# Pairing a minibinder with a strand of enoyl-CoA hydratase

An exposed β-strand poses a twofold chemical problem. Its backbone amides and carbonyls need partners at the right spacing, while the side chains around it need a complementary surface. The site considered here, on enoyl-CoA hydratase from a Rhodospirillaceae bacterium, combines such a strand with largely hydrophobic helices and loops that carry charged residues.

The target sequence is: MFTLASLRKPTIAAVQGSAFGGGVGLIAACDIAVAAREAEFALTEVKLGVLPAAVGPYVVSAMGPRQATRYMLTGERFGADRAAEIGLITEVVDQGQVLPRALEFAEILKNNGPKAMAEVKNLVRYVVGHERDEALMAQTAGHIARVRASSEGREGLAAFLEKRTPNWVRK

The starting minibinder, of 74 residues, is: DDLTVPIILIEGSDGRLTAHFIEDDGTDPFSMTVDNPGDPAALEAMIDRFAPRLKELAENPELRRAAIREARRR

The predicted pose of the binder on its target:
């Protein structure tokens, strides 16, 4: 789980059918998740007298402690629309549209600055782990200043001002 | 560098779960299946093998391109 969640590249889960226990954790560790409307999910470990310890941090992060507590305690199934409502799933689509929609997200992402996207993932992880105070504001301000000063940040601004495609986009 | 956006296609049922690493062109260079995904130990073991291989392919352009070429031959 940590290996997948810490990947510098953005990740997309494309979910067809049902996912249980560690399968839910795999989805929660991805950055974007698209699911078929008919997909079902459950955290079934308690039904076996065990707990979802390995996946817990990712599930709690994705849906929050209130919803995670409910589903981890009950082991109940929930559908794709509910999963999207609570934050496990980013977007629900009709059966057959899952992979096409995931590919649309991938196309959008591959035109963005690859190092900038890795730093967005770092930013989100950092903010979630800290109080919203002046120290956090100073850290995030320093973070964006460093990214803007980087070679990729300078190329992105130059390309914008010159009305050309940035050099990281493939033609 | 290579702009790779790993897509993990998850095809699951009560009796089987398959995770596929799909390239942004739809090519599938790598997948793993667990039978009996209701067993947390079996599913965790599969993920512990899947995630490092996905990271290796995502972060090593030559290995990724080789895996894509092999998948396309199939």
């Amino acid at each position: 789980m940590f290996t997948l969640a810490s990947l510098r590249k953005p990740t997309i889960a494309a979910v067809q059918g049902s996912a249980f226990g560690g399968g839910v954790g795999l989805i929660a560790a991805c950055d974007i998740a698209v699911a078929a409307r008919e997909a079902e999910f459950a955290l079934t470990e308690v039904k076996l007298g065990v707990l979802p310890a390995a996946v817990g941090p990712y599930v709690v992060s994705a849906m929050g402690p209130r919803q995670a507590t409910r589903y981890m305690l009950t082991g109940e199934r929930f559908g794709a629309d509910r999963a999207a409502e609570i934050g496990l799933i980013t977007e629900v689509v009709d059966q057959g549209q899952v992979l096409p929609r995931a590919l649309e997200f991938a196309e959008i992402l591959k035109n963005n600055g690859p190092k900038a996207m890795a730093e967005v993932k770092n930013l989100v992880r950092y903010v979630v782990g800290h109080e919203r105070d002046e120290a956090l504001m100073a850290q995030t301000a320093g973070h964006i200043a460093r990214v803007r000063a980087s070679s990729e940040g300078r190329e992105g601004l130059a390309a914008f001002l010159e009305k050309r495609t940035p050099n990281w986009v493939r033609k | 560098d290579d702009l790779t956006v790993p897509i993990i296609l998850i095809e699951g049922s009560d009796g089987r779960l398959t995770a596929h690493f799909i390239e942004d062109d739809g090519t599938d260079p790598f997948s793993m299946t667990v039978d009996n995904p209701g067993d947390p130990a079996a599913l965790e073991a599969m993920i512990d093998r899947f995630a490092p291989r996905l990271k290796e392919l995502a972060e090593n352009p030559e290995l990724r391109r080789a895996a894509i070429r092999e998948a396309r031959r199939r």

All structures and binding effects described here are predicted by computation, not measured.

In the starting complex, the binder's first strand pairs with the target's backbone from Ile12 to Ser18, and a binder helix lies across target residues including Met1, Thr3, Leu7 and Gly22. Each round makes a mutation in the template, meaning the best binder so far, and is judged against it.

## The middle of the strand and the helix beside it

Round 1 introduces p.Ile10Lys, and the design ranks far lower. In the template, binder Ile10 forms backbone hydrogen bonds with target Ala14 and Gln16, while its side chain rests against Val15, Leu26 and Ile27. With lysine, the model cannot place the binder with confidence, so there are no new contacts to interpret. The cost of burying a charge among these hydrocarbon groups is a plausible cause.

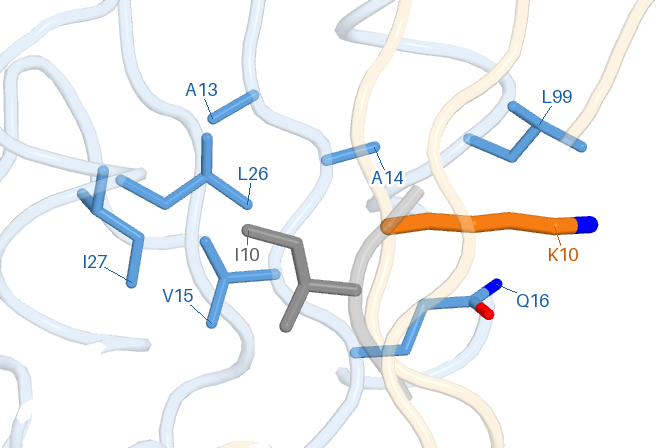
The site of p.Ile10Lys near target Val15, Leu26 and Ile27, with the old side chain gray, the new one orange and target residues blue. These views use one predicted model apiece and draw its polar contacts as dashes; the text goes by what most predictions agree on, which may be fewer bonds.

In round 2, p.Ala51Leu is predicted to be helpful. Alanine, on the binder's helix, only grazes target Thr3 and Leu4, whereas leucine settles against both and also reaches Met1 and Leu26. It probably fills hydrophobic space that a methyl group leaves empty. Elsewhere, binder Asp2 gains a salt bridge to target Lys9, while binder Ile10 and Pro40 lose touch with target Val15 and Glu45, respectively. The Leu51 design becomes the template.

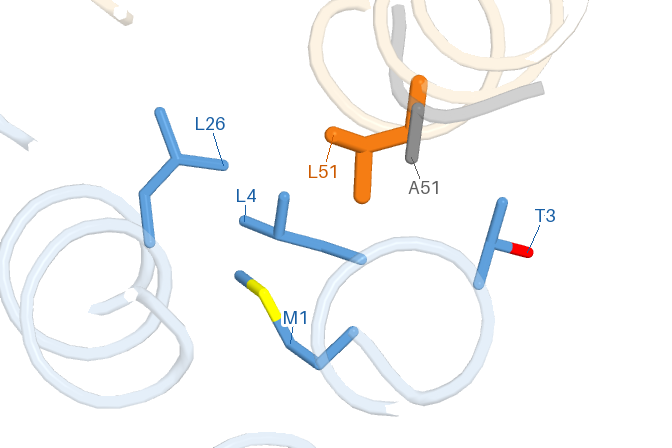
The p.Ala51Leu mutation with target Met1, Thr3, Leu4 and Leu26.

Round 3 tests p.Ile10Gln, which leaves the binder far less likely to bind, by the model. Glutamine lies against target Ala14 and Gln16 and hydrogen-bonds to the latter, but the backbone pairing at this position and the packing against target Leu26 and Ile27 are gone. The whole binder shifts. Together with lysine, this suggests that the patch is inhospitable to polar groups, charged or not.

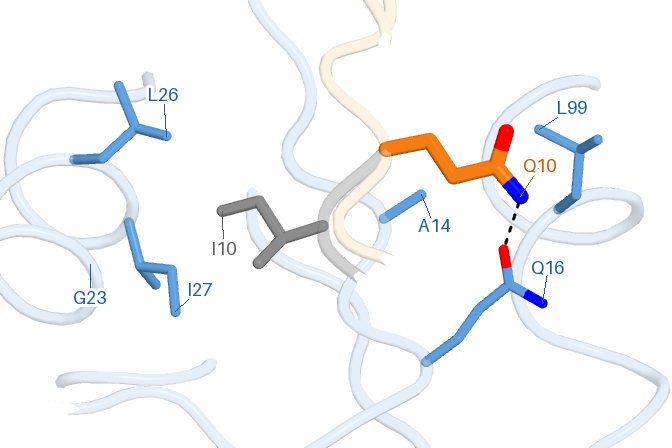
The p.Ile10Gln mutation with target Ala14, Gln16, Leu26 and Ile27.

With p.Leu51Phe in round 4, the design ranks lower. Phenylalanine meets the same target residues as leucine, namely Met1, Thr3, Leu4 and Leu26, so contacts alone do not explain the difference. The space may suit a branched aliphatic group better than either a small methyl or a broad, rigid ring. Leu51 stays.

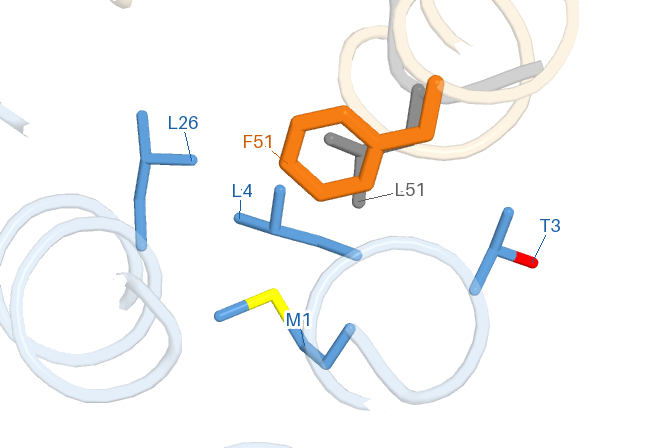
The p.Leu51Phe mutation with target Met1, Thr3, Leu4 and Leu26.

## The hairpin and the flank of the helix

Round 5 brings p.Leu17Val, predicted to be very harmful. This position, on the binder's second strand, only brushes target Ser18 with either side chain. Elsewhere, binder Gly12 loses its backbone bond to target Gln16, and the salt bridge from binder Asp2 to target Lys9 opens. The local contacts offer no explanation, though leucine may support the hairpin from within the binder.

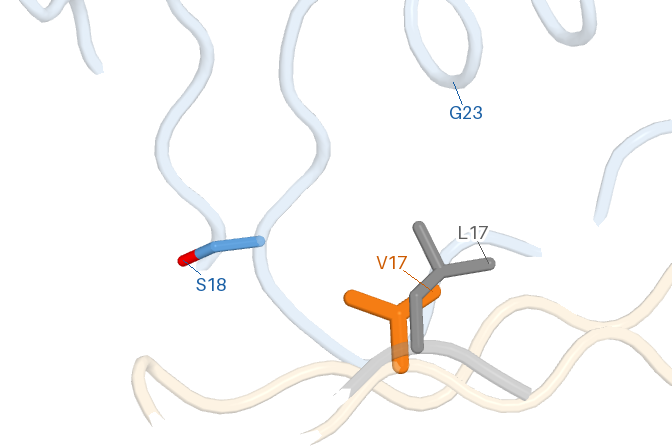
The p.Leu17Val mutation with target Ser18 and Gly23.

The p.Ser13Asn mutation of round 6 is predicted to be harmless, with no advantage. Both small polar residues make only glancing contact with target Ser18 and Phe20, which probably explains the tolerance, and serine is retained. The bond between binder Gly12 and target Gln16 disappears here too, among other exchanges, so its loss does not by itself signal a poor design.

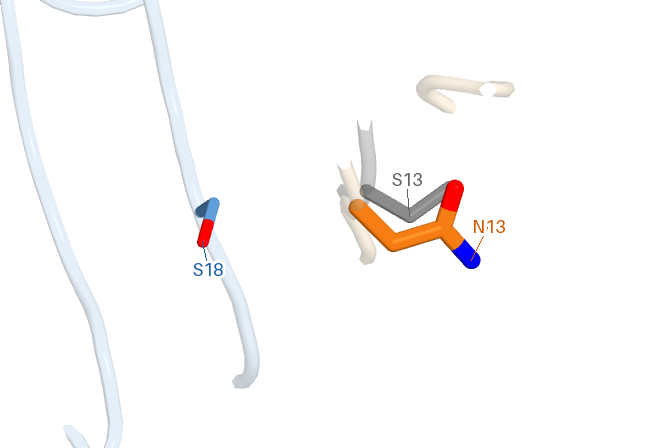
The p.Ser13Asn mutation beside target Ser18.

In round 7, p.Leu54Ile ranks about level with the template. Leucine on the binder's helix scarcely reaches target Leu7, and isoleucine has no persistent partner on the target. Binder Ala58 gains a backbone hydrogen bond to target Lys9, but binder Arg64 comes close to that same positive charge. Little seems to depend on this marginal contact, and the template is unchanged.

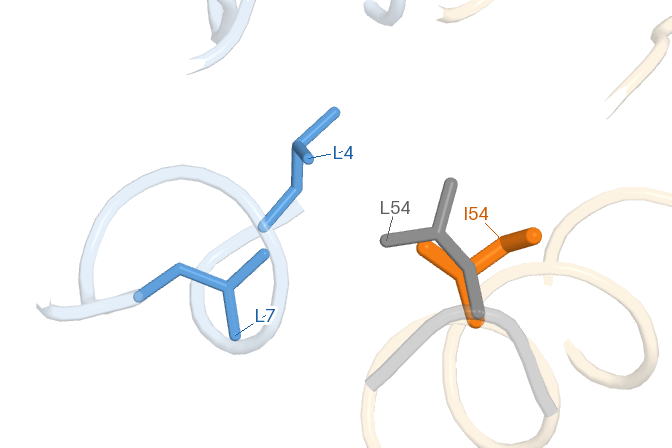
The p.Leu54Ile mutation with target Leu4 and Leu7.

Round 8 makes p.Leu9Val, and the design is much less likely to bind, by the model. Binder Leu9 spans target Ala14 and Gln16, while the shorter valine reaches only Gln16. Although some contacts form elsewhere, binder Leu51 also parts from target Leu26, and binder Gly12 from target Gln16. Valine generally favors strands, so the likelier problem is insufficient reach across the target's surface.

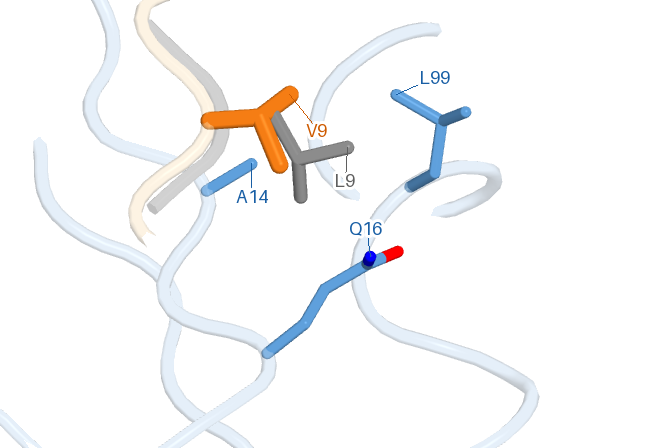
The p.Leu9Val mutation with target Ala14, Gln16 and Leu99.

For p.Asp14Glu, in round 9, the ranking is far lower. Aspartate in the binder's hairpin loop forms a salt bridge with target Arg77, and glutamate preserves it. The more distant bridge between binder Asp2 and target Lys9 is lost, but the contacts do not account for so large an effect. The longer side chain may sit awkwardly in the turn.

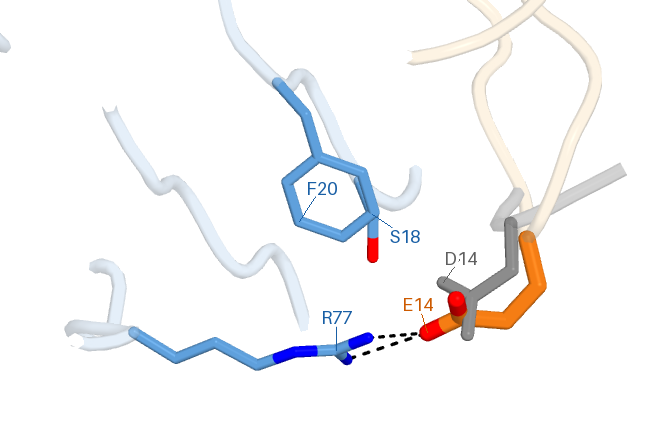
The p.Asp14Glu mutation with target Ser18, Phe20 and Arg77.

Round 10 reverses a charge with p.Lys55Glu, which is predicted to be strongly harmful. On the binder's helix, both residues lie against target Thr3 and Leu7. Binder Asp2 loses its bridge to target Lys9, and the strand pairing rearranges near target Gln16 and Gly17. No salt bridge at position 55 explains the result. Lysine's longer hydrocarbon stem may cover this surface better, or its charge may suit an already acidic binder. The Leu51 design remains the template.

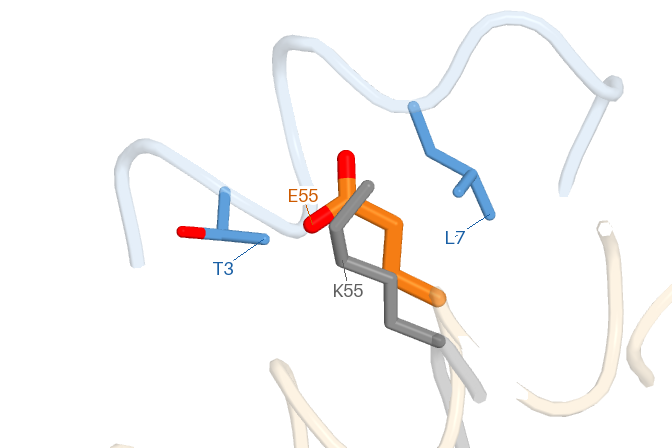
The p.Lys55Glu mutation with target Thr3 and Leu7.

## The two ends of the pairing strand

In round 11, p.Pro6Ile makes the design more likely to bind, by the model. Proline at the start of the binder's strand packs against target Lys9 and Thr11 and shares a backbone hydrogen bond with Ile12. Isoleucine keeps these contacts and adds a backbone bond to target Pro10. Proline has no amide hydrogen to donate, so replacing it with a strand-favoring residue probably lets the pairing extend. Nearby, binder Asp1 takes over from Asp2 in the salt bridge to target Lys9. Ile6 joins Leu51 in the template.

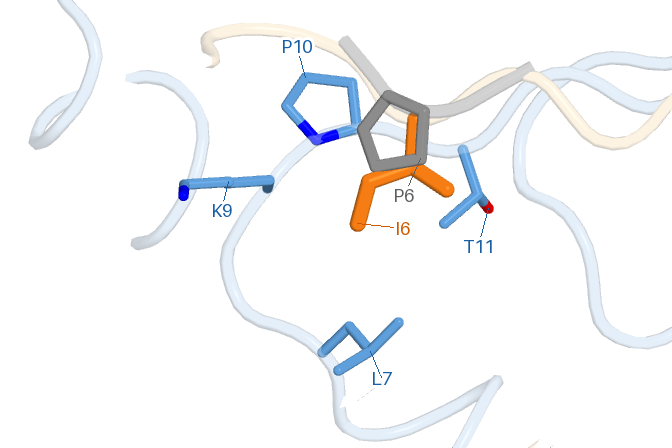
The p.Pro6Ile mutation with target Leu7, Lys9, Pro10 and Thr11.

Round 12 tests p.Gly12Val, and the design ranks far below the new template. Binder Gly12 pairs through its backbone with target Gln16 and Ser18. Valine loses that pairing and presses against target Gly17 instead, while binder Asp14 leaves target Phe20. The close approach of the chains appears to depend on glycine's small size or its conformational freedom.

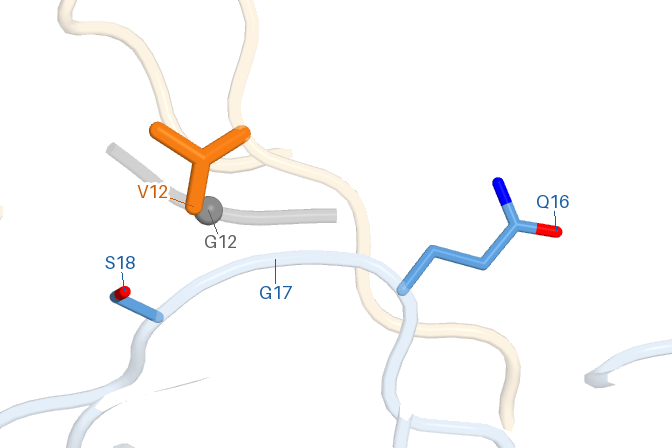
The p.Gly12Val mutation with target Gln16, Gly17 and Ser18.

With p.Asp14Gly in round 13, the design is about as likely to bind as before, by the model. Glycine gives up both the salt bridge to target Arg77 and the packing against target Phe20, and makes no lasting contact of its own. The bridge therefore looks dispensable. Aspartate and glycine both adapt well to turns, so loop geometry could explain why they fare better than glutamate. Asp14 is kept.

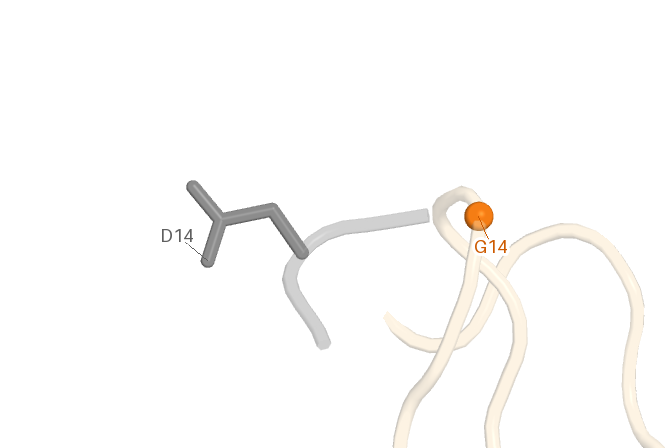
The p.Asp14Gly mutation, with the old binder laid onto the new pose and no target residue close enough to be drawn.

## Side chains along the pairing strand

Round 14 introduces p.Ile7Val, predicted to be harmless. Binder Ile7 touches target Ile12 as well as Ala102 and Leu103 on a neighboring target helix. Valine retains only Ile12, which suggests that reaching the helix contributes little. With no gain, the mutation is not adopted.

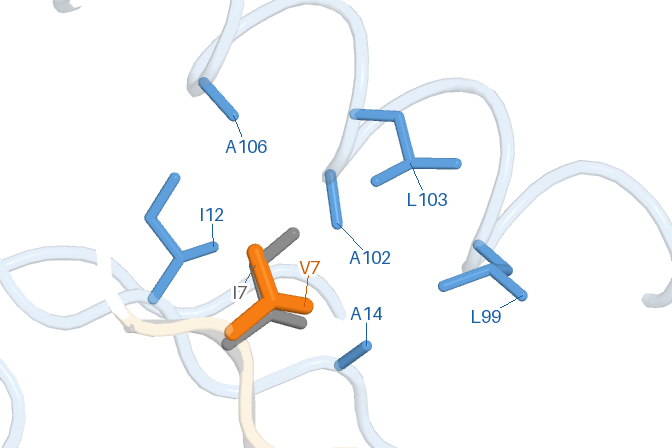
The p.Ile7Val mutation with target Ile12, Ala102, Leu103 and Ala106.

In round 15, p.Leu9Tyr ranks about the same as the template. Tyrosine covers target Ala14 and Gln16 as leucine does, although binder Glu11 loses its hydrogen bond to Gln16. Set beside valine, this supports the inference that position 9 needs reach more than a particular shape. Leucine stays.

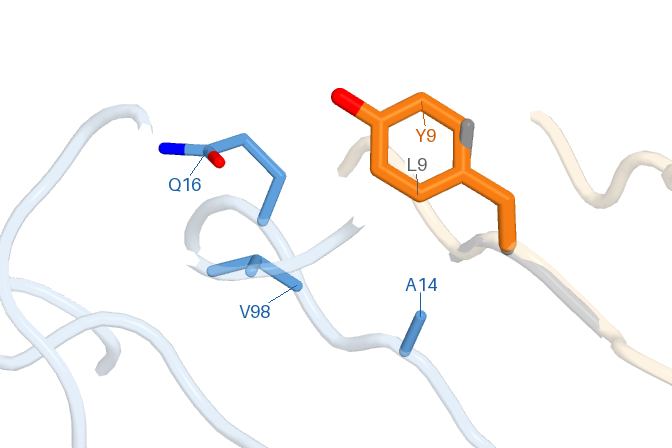
The p.Leu9Tyr mutation with target Ala14, Gln16 and Val98.

The mutation in round 16, p.Ile7Ser, is predicted to be neither helpful nor harmful. Serine gives up isoleucine's packing against target Ile12, Ala102 and Leu103, and merely skims Ile12 and Ala106. Even a small polar residue is tolerated, so this side chain seems to carry little of the interface. The template keeps Ile7.

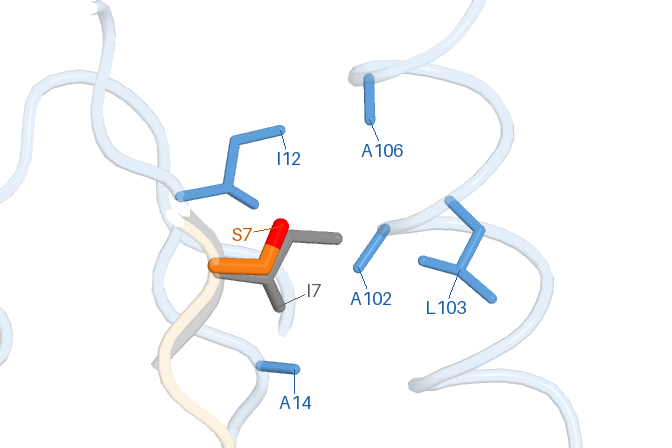
The p.Ile7Ser mutation with target Ile12, Ala102, Leu103 and Ala106.

Round 17 places p.Ile7Tyr at the same position, and the design ranks lower. The ring lies against target Leu103 and Ala106, abandoning Ile12 and Ala102, and binder Asp24 no longer packs against target Lys110. Since serine sheds contacts without penalty, excess bulk beside the target's helix is the more plausible cause.

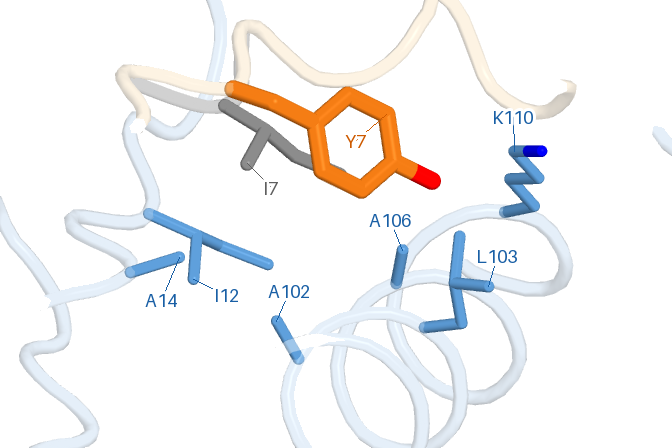
The p.Ile7Tyr mutation with target Ile12, Leu103, Ala106 and Lys110.

In round 18, p.Glu11His leaves the ranking essentially unchanged. Binder Glu11 hydrogen-bonds to target Gln16, whereas histidine rests against it, and the salt bridge from binder Asp1 to target Lys9 lapses. Neither polar interaction appears essential, and the mutation is not carried forward.

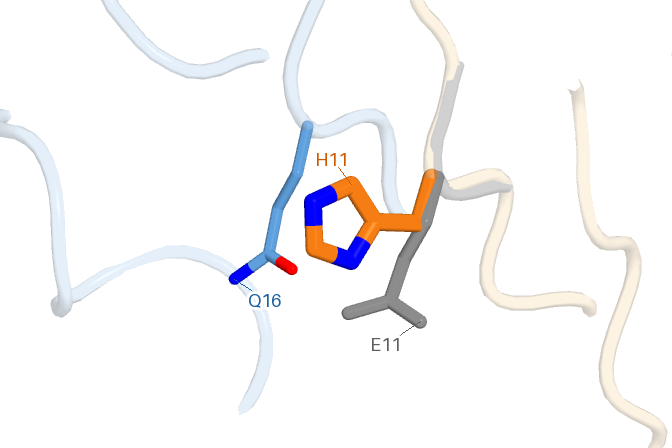
The p.Glu11His mutation beside target Gln16.

## The interface as a whole

The best design carries p.Pro6Ile and p.Ala51Leu. It ranks far higher than the starting binder, and its interface is predicted with confidence.

Its sequence is: DDLTVIIILIEGSDGRLTAHFIEDDGTDPFSMTVDNPGDPAALEAMIDRFLPRLKELAENPELRRAAIREARRR

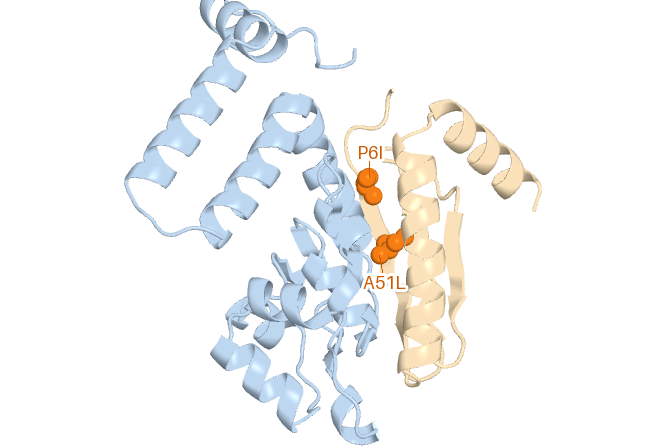
The final complex, with the target pale blue, the binder pale orange and the side chains changed by p.Pro6Ile and p.Ala51Leu as orange spheres.

The predictions favor a binder strand that pairs with the target's backbone from Pro10 to Ser18. That strand is best served by isoleucine rather than proline at position 6, a side chain long enough to reach target Ala14 at position 9, hydrophobic isoleucine against target Leu26 and Ile27 at position 10, and glycine at position 12. On the binder's helix, they favor leucine at position 51, between alanine and phenylalanine in size, to meet target Met1, Thr3, Leu4 and Leu26. Binder Leu17 and Lys55 are also worth keeping, for less certain reasons.

Binder positions 11, 13 and 54 accept the substitutions tested, position 7 accepts smaller residues, and position 14 can do without its salt bridge. The predictions count against polar or charged groups at position 10, valine at 9, 12 or 17, aromatic bulk at 7 or 51, and glutamate at 14 or 55.